Mutating a minibinder against a cytidyltransferase-like domain-containing protein

The target was a cytidyltransferase-like domain-containing protein.

Target sequence: MGQIVYTGGTFDLIHSGHVRFLQACRKIAGHDGTVVVSLNTDEFISAYKGKPPVMSFGERKEVLQALRCVDRVVANVGGADSKPAILDVMPDFVVIGSDWAIRDYYAQMQFTQAWLDDLEITLLYVPYTEGISTTDLKKRIVTSQVKLD

Starting binder sequence: MRARIIRLDDDDAVLIIVRDDDGRIILAILLDADRSSEVPIETNDRRLAVEYRNDGGDPSVTVREL

Folding the sequences together gives this model.
């Protein structure tokens, strides 16, 4: 059996940065492995961001399922508590992105290293180090407008 | 702590595995194989910096506590 890779997220307005992140998940899982996305619900996103996502859960799920690097999309039923969704999948790896790397990820996802160790799950960090981000896109828009003058 | 570099299939990515003295994996990071980088990360009650160097010589990794 190949490796099972789990990642949780919102994936609103999917862009090439998201795709590169999910392709990294595919590399970790290998050709015979499984990439599972635990997709945040509209209700959870609204609660912690104070506003709904631009794309509905169904729209975000449909786009994710079309990606070659994603095998399964499941609903994050635990909200801020990631343990129920992780237990439902029982992955070999839980993969997190760079926007969590400088924060207390364990507190935010409500699990501990000991809990992961007991389940033989490895937490794997994938930094978003490429030049594709909301900030970079905003800079490109501003730069393009200046060039026209 | 000990860190090891594992190259992945197409050589554009490296997996860095950090183990404690008991051999337990305490951190795993996927990085761009072709670029040096330094990533600060919090794991358990420690703050670490993982530095990957690939400046044209043999690649190396250093883990230090912040």
């Amino acid at each position: 059996m190949g490796q099972i890779v789990y990642t949780g997220g919102t994936f609103d307005l999917i862009h090439s940065g998201h795709v590169r992140f999910l392709q990294a998940c595919r590399k970790i899982a290998g050709h015979d492995g499984t990439v599972v996305v635990s997709l945040n619900t509209d209700e959870f996103i609204s609660a912690y961001k104070g506003k709904p996502p631009v794309m509905s859960f169904g729209e975000r799920k449909e786009v994710l399922q079309a990606l070659r690097c994603v095998d399964r999309v499941v609903a994050n039923v635990g909200g801020a508590d990631s343990k129920p969704a992780i237990l439902d999948v029982m992955p070999d790896f839980v993969v997190i992105g760079s926007d969590w790397a400088i924060r207390d990820y364990y507190a935010q996802m409500q699990f501990t290293q000991a809990w992961l160790d007991d389940l033989e799950i490895t937490l794997l960090y994938v930094p978003y180090t490429e030049g594709i981000s909301t900030t970079d896109l905003k800079k490109r828009i501003v730069t393009s407008q200046v060039k026209l003058d | 702590m000990r860190a090891r570099i594992i190259r992945l299939d197409d050589d554009d990515a490296v997996l860095i595995i950090v183990r404690d003295d008991d051999g337990r994996i305490i951190l795993a990071i996927l990085l761009d194989a072709d670029r040096s980088s330094e990533v600060p990360i919090e794991t358990n009650d420690r703050r670490l910096a993982v530095e990957y160097r690939n400046d044209g010589g043999d690649p190396s990794v250093t883990v230090r506590e912040l």

All structures and binding outcomes described here were computed, and none was tested by experiment.

1. The first trial made D12A+L15F, in a loop and the second strand of the binder. The starting design had no reliable placement on the target, so neither old residue had assignable contacts. With these mutations introduced, predicted affinity fell. The variant could not be placed reliably either, leaving the drop unexplained, and the starting design remained the current lead.

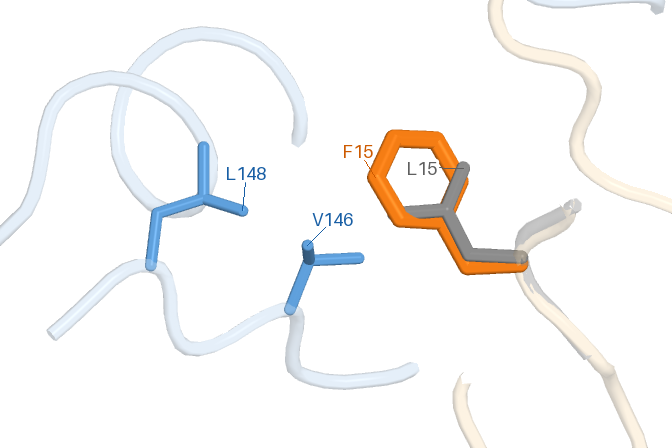
Binder mutation L15F near target V146 and L148, with the old binder overlaid on the new pose, the old side chain gray, the new one orange and target residues blue. Throughout, dashed lines are the polar contacts of just the one model drawn; the text follows the consensus of the predictions, so the two can differ.

2. E42I replaced a glutamate in the binder's fourth strand that likewise had no defined partners. The mutation was worth a look because it improved predicted binding, and it entered the current lead. The binder now adopted a credible pose, with I42 against target loop residues A101, I102 and R103. A branched hydrocarbon probably suited this patch better than a carboxylate, which is costly to remove from water.

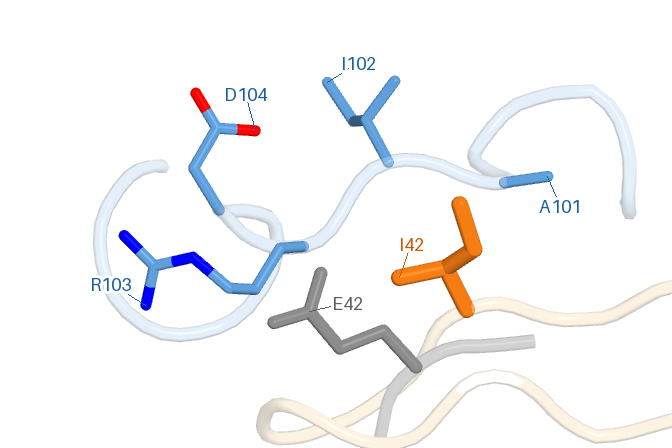
Binder mutation E42I beside target A101, I102, R103 and D104.

3. N44I+D45E altered the following binder loop, where N44 rested on target Y106 and hydrogen-bonded to target Q113, while D45 had no consistent partner. The resulting complex was predicted to be much looser than with the current lead, and the pair was dropped. The binder no longer docked convincingly. Isoleucine's side chain cannot hydrogen-bond as asparagine's can, which may have mattered, although D45E could also have contributed.

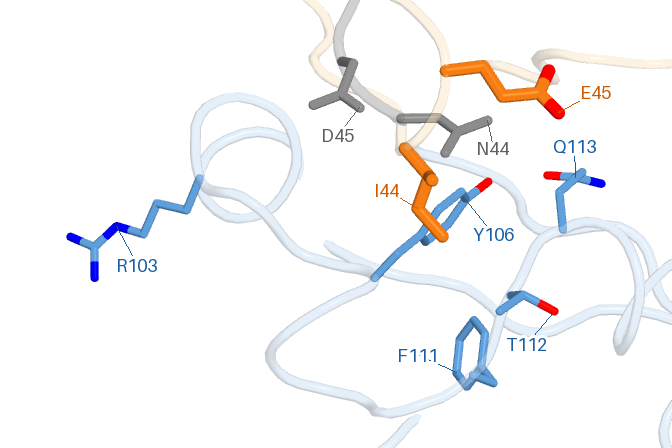
Binder mutations N44I+D45E with target R103, Y106 and Q113.

4. A13L+L27E changed a second-strand alanine that grazed target K27 and a third-strand leucine that lay against target Y125. For a binder taking on both, the computed result was a loss of binding, so neither was kept. No dependable pose emerged. Putting a charge against the tyrosine ring was a plausible cause, but its effect could not be separated from the added bulk at binder position 13.

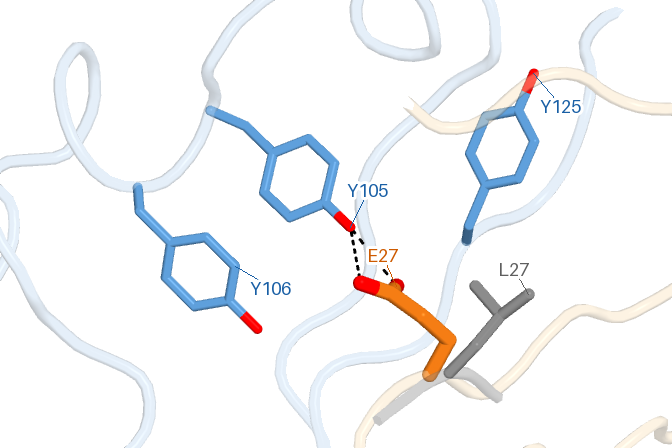
Binder mutation L27E with target Y105, Y106 and Y125.

5. Next came D9E+L27F+L30Y+P40E. In the binder's third strand, L27 touched target Y125, while L30 met target A24, I28 and V126 and shared a backbone hydrogen bond with Y125. Binder P40 brushed target I102, and loop residue D9 had no lasting contact. The variant was predicted to bind more tightly than the current lead and replaced it. Binder F27 stayed on target Y125, and Y30 kept the leucine's contacts while also reaching target K27. Binder E9 and E40 engaged as little as their predecessors. Binder A28 gained a backbone bond to target L123, while I25 lost one to target Q113. The aromatic rings may have covered the surface more fully, though no mutation was tested alone.

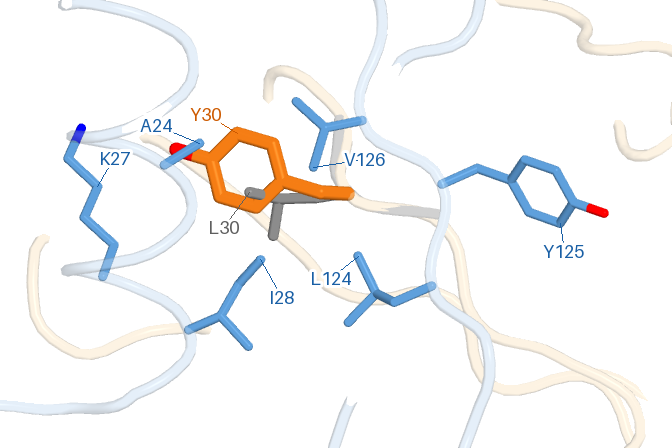
Binder mutation L30Y among target A24, K27, I28, Y125 and V126.

6. E9M+D10E+A28V+I42M changed two unengaged loop residues and two interface residues. Binder A28 paired its backbone with target L123 and Y125 and touched L124, while I42 lay along target I102, R103 and D104. With the four introduced, modeled affinity fell sharply, and the current lead stood. Binder V28 preserved the alanine's contacts and L31 gained target P127, but M42 no longer met target I102. A salt bridge from binder R24 to target D117 also disappeared, as did the bond from binder N44 to target Q113. A poorer fit at position 28 or 42 may have shifted the binder.

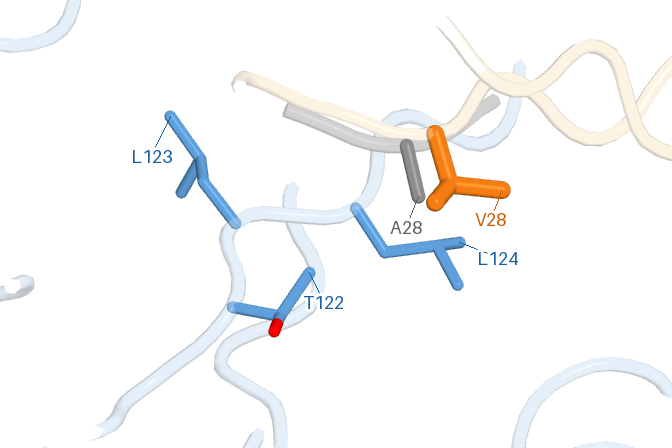
Binder mutation A28V beside target T122, L123 and L124.

7. D45G removed a binder loop aspartate that sat close to another negative charge, target D104. It merited attention because it strengthened predicted binding, and it was carried forward. The G45 backbone now hydrogen-bonded to that target aspartate. Binder I25 and T43 gained bonds to target Q113 and Y125, respectively, and I42 reached target A101, although N44 lost its bond to target Q113. Relief of charge repulsion was the likely reason, perhaps helped by glycine's freedom to adopt unusual backbone angles.

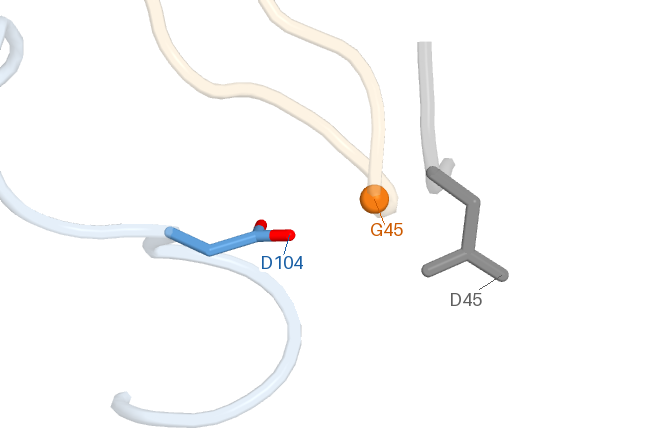
Binder mutation D45G next to target D104.

8. I25F+L31E+E40P+I42V affected several binder sites. The I25 backbone bonded to target Q113, L31 skimmed target P127, and E40 skimmed target W100 and A101. Binder I42 contacted target residues A101 through D104 and made a backbone bond with W100. The modeled complex was likely far looser than with the current lead, and the set was discarded. Its pose was uncertain. Valine's shorter reach may have weakened the packing at position 42, but the other mutations could share the blame.

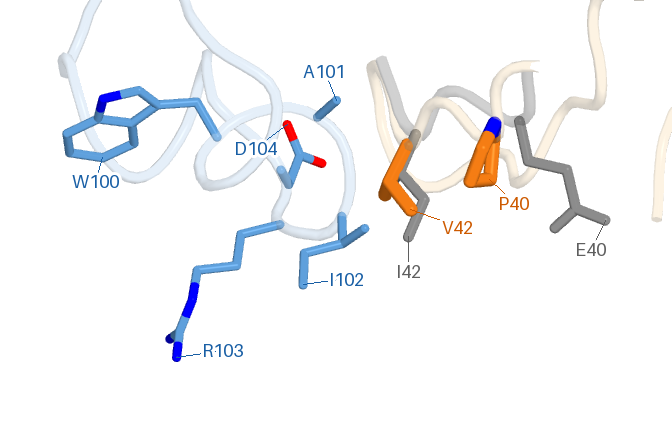
Binder mutations E40P+I42V along target W100 through D104.

9. A28K replaced the third-strand alanine that touched target L124 between backbone bonds to target L123 and Y125. The predicted result of this one change was a large loss of binding, so alanine stayed. The binder had no trustworthy placement afterward. A long, charged side chain probably could not be accommodated where the two strands paired, beside a hydrophobic leucine.

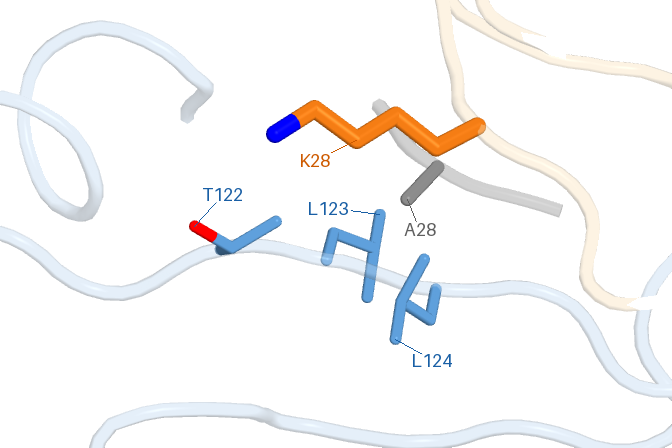
Binder mutation A28K beside target T122, L123 and L124.

10. In R24Y+I25N+Y30I+R47L, the binder gave up a tyrosine that contacted target A24, K27, I28 and V126. Binder R24 had grazed target D117, I25 had bonded to target Q113, and R47 to the backbone of target A101. The variant was expected to bind less tightly than the current lead and was set aside. Binder I30 kept its backbone bond to target Y125 but lost K27, and L47 found no stable partner. These losses may have outweighed the new packing of binder Y24 on target D117, N25 on target T122 (with a hydrogen bond), L8 and L15 on target I28, and I29 on target Y125. Added contacts did not guarantee a better prediction.

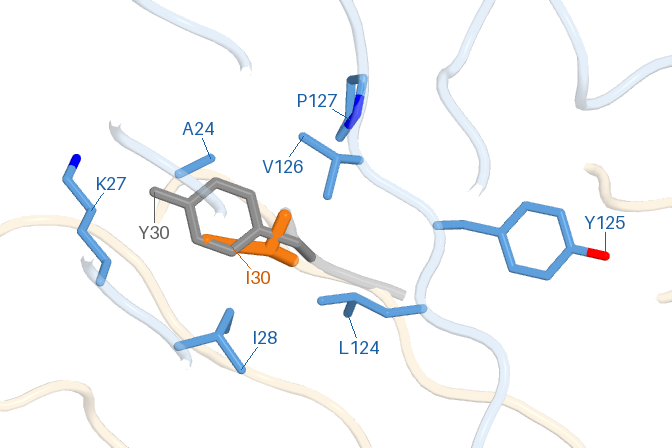
Binder mutation Y30I among target A24, K27, I28 and V126.

11. D10Q+R24Q+F27E+E40R replaced the binder phenylalanine lying on target Y125, along with three residues in glancing contact: D10 with target H31, R24 with target D117, and E40 with target W100 and A101. With these introduced, computed affinity dropped steeply, and the current lead was retained. No clear binding arrangement survived. As in trial 4, glutamate at position 27 accompanied the loss, suggesting, without proving, that this site needed a nonpolar side chain.

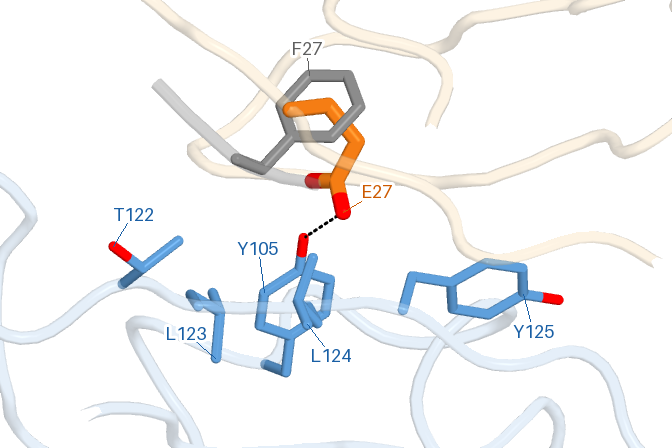
Binder mutation F27E with target Y105, L123 and Y125.

12. D10S+T43D changed a binder loop aspartate that brushed target H31 and a fourth-strand threonine that hydrogen-bonded to target Y125. The pair deserved a look because it improved modeled binding, and both joined the current lead. Binder D43 kept the bond and also packed against the tyrosine. Binder S10 settled on target K27, L8 met target K27 and I28, and E9 bonded to the backbone of target H31, while I25 lost its bond to target Q113. Closer seating at either site could have explained the gain.

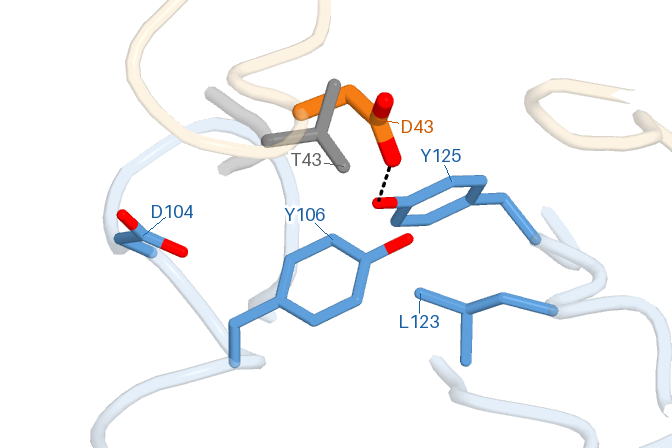
Binder mutation T43D with target D104, Y106, L123 and Y125.

13. L8F+L15G+Y30H+I42Y altered four packing residues. Binder L8, L15 and Y30 converged on target I28 and nearby residues, while I42 covered target I102, R103 and D104. The complex was predicted to be far looser than with the current lead, and none was adopted. The binder's position became unreliable. Glycine removed a side chain, histidine offered a smaller, more polar ring, and the other two added bulk, so both hydrophobic patches may have suffered at once.

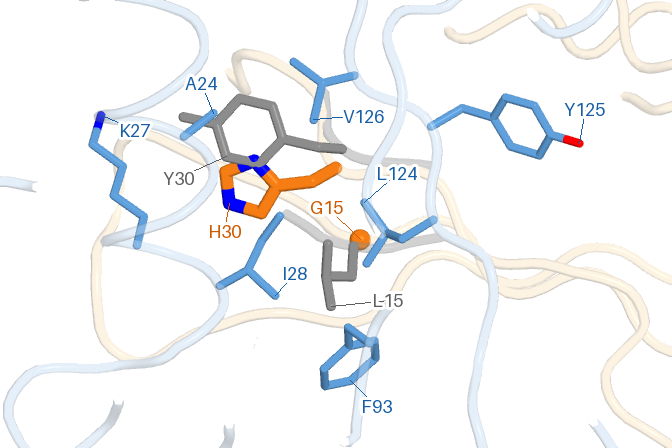
Binder mutations L15G+Y30H with target A24, K27, I28, F93 and L124.

14. E9D+I41L shortened a binder glutamate that hydrogen-bonded to target H31 and reshaped a fourth-strand residue resting on target W100 and Y125. The predicted result was essentially no change in binding, and the current lead stayed. Binder D9 lost hold of the histidine, L41 kept both aromatic partners, and I42 gained a backbone bond with target W100. Either the histidine bonds contributed little or the changes offset each other.

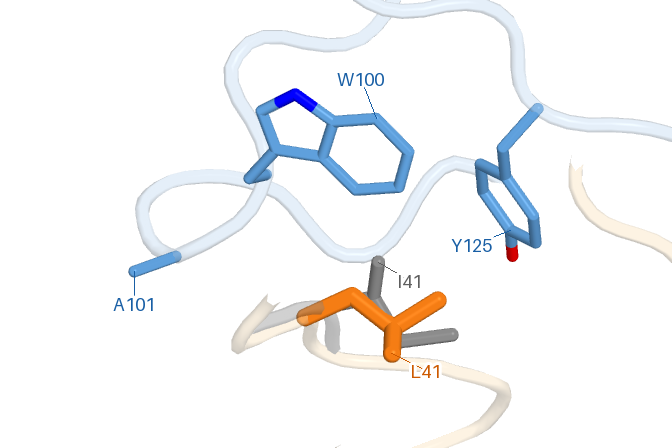
Binder mutation I41L beside target W100, A101 and Y125.

15. P59R replaced a binder loop proline with no persistent target contact. The variant was computed to bind less tightly than the current lead and was not kept. The arginine found no partner either, yet binder L8 lost its packing on target K27 and I28, and D43 its packing on target Y125. Local contacts did not explain this, though proline's rigidity may have helped maintain the binder's shape.

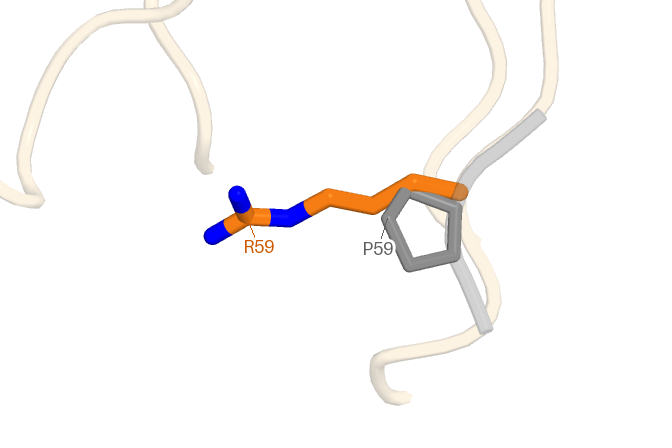
Binder mutation P59R, with no target residue near enough to be shown.

16. I6V+I17V+I26L+I29V changed four isoleucines in the binder's first three strands. I6 and I17 had no regular target partners, the I26 backbone bonded to target Q113, and I29 leaned on target Y125. With these introduced, predicted affinity rose, and the variant became the current lead. Binder L26 only grazed target Y106 and Q113, and V29 only grazed target Y125. Binder E9 gained target G30, but L8 left target K27 and I28, and N44 lost a bond it had regained with target Q113. The contacts did not account for the gain, which might have come from packing within the binder.

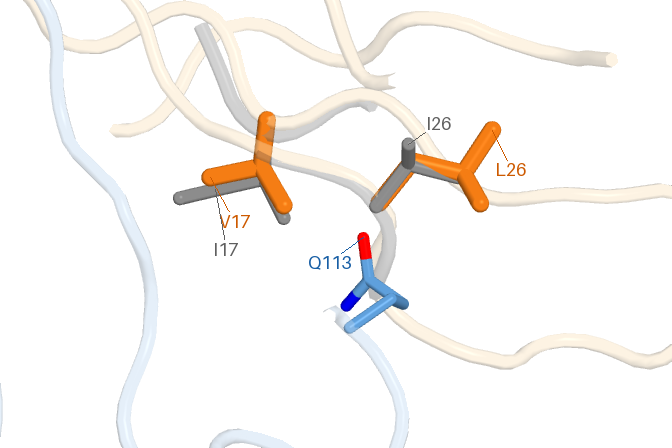
Binder mutations I17V+I26L with target Q113.

The best design was the one from trial 16, carrying I6V+D9E+D10S+I17V+I26L+L27F+I29V+L30Y+P40E+E42I+T43D+D45G. It was predicted to bind far better than the start, with a confidently modeled interface.

Final binder sequence: MRARIVRLESDDAVLIVVRDDDGRILFAVYLDADRSSEVEIIDNGRRLAVEYRNDGGDPSVTVREL

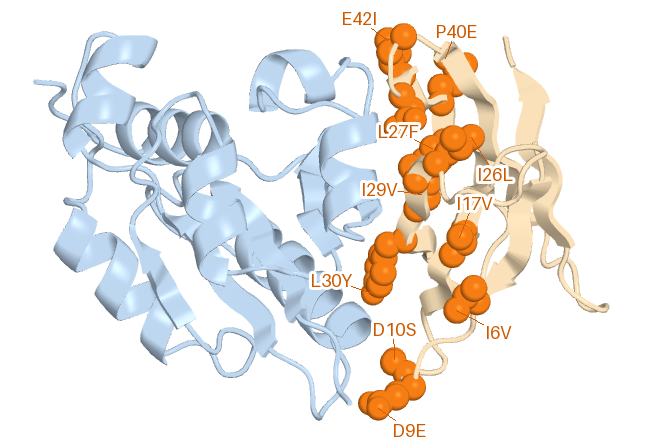
The whole final complex, with the target pale blue, the binder pale orange and side chains that differ from the start as orange spheres.

The predictions favored a binder whose third strand paired with target L123 and Y125 through the backbone of positions 28 and 30. Along that strand they favored a small alanine at 28, a hydrophobic residue such as phenylalanine at 27 against target Y125, and tyrosine at 30 across target A24, K27, I28 and V126. At the target loop containing I102 to D104, they favored isoleucine at binder position 42 and glycine at 45, the two gains traced to single mutations.

Supporting contacts came from binder I41 (where leucine appeared tolerated) and a hydrogen-bonding D43 on target Y125, N44 on target Y106, L15 on target L124, and I25 on target T122. A polar binder loop placed E9 at target H31, with S10 and a salt-bridging D12 at target K27.

The predictions argued most directly against lysine at binder position 28, glutamate at 42, aspartate at 45 and arginine in place of P59. With less certainty, because the mutations came in groups, they also disfavored glutamate at 27, isoleucine or histidine at 30, isoleucine at 44, and methionine, valine or tyrosine at 42.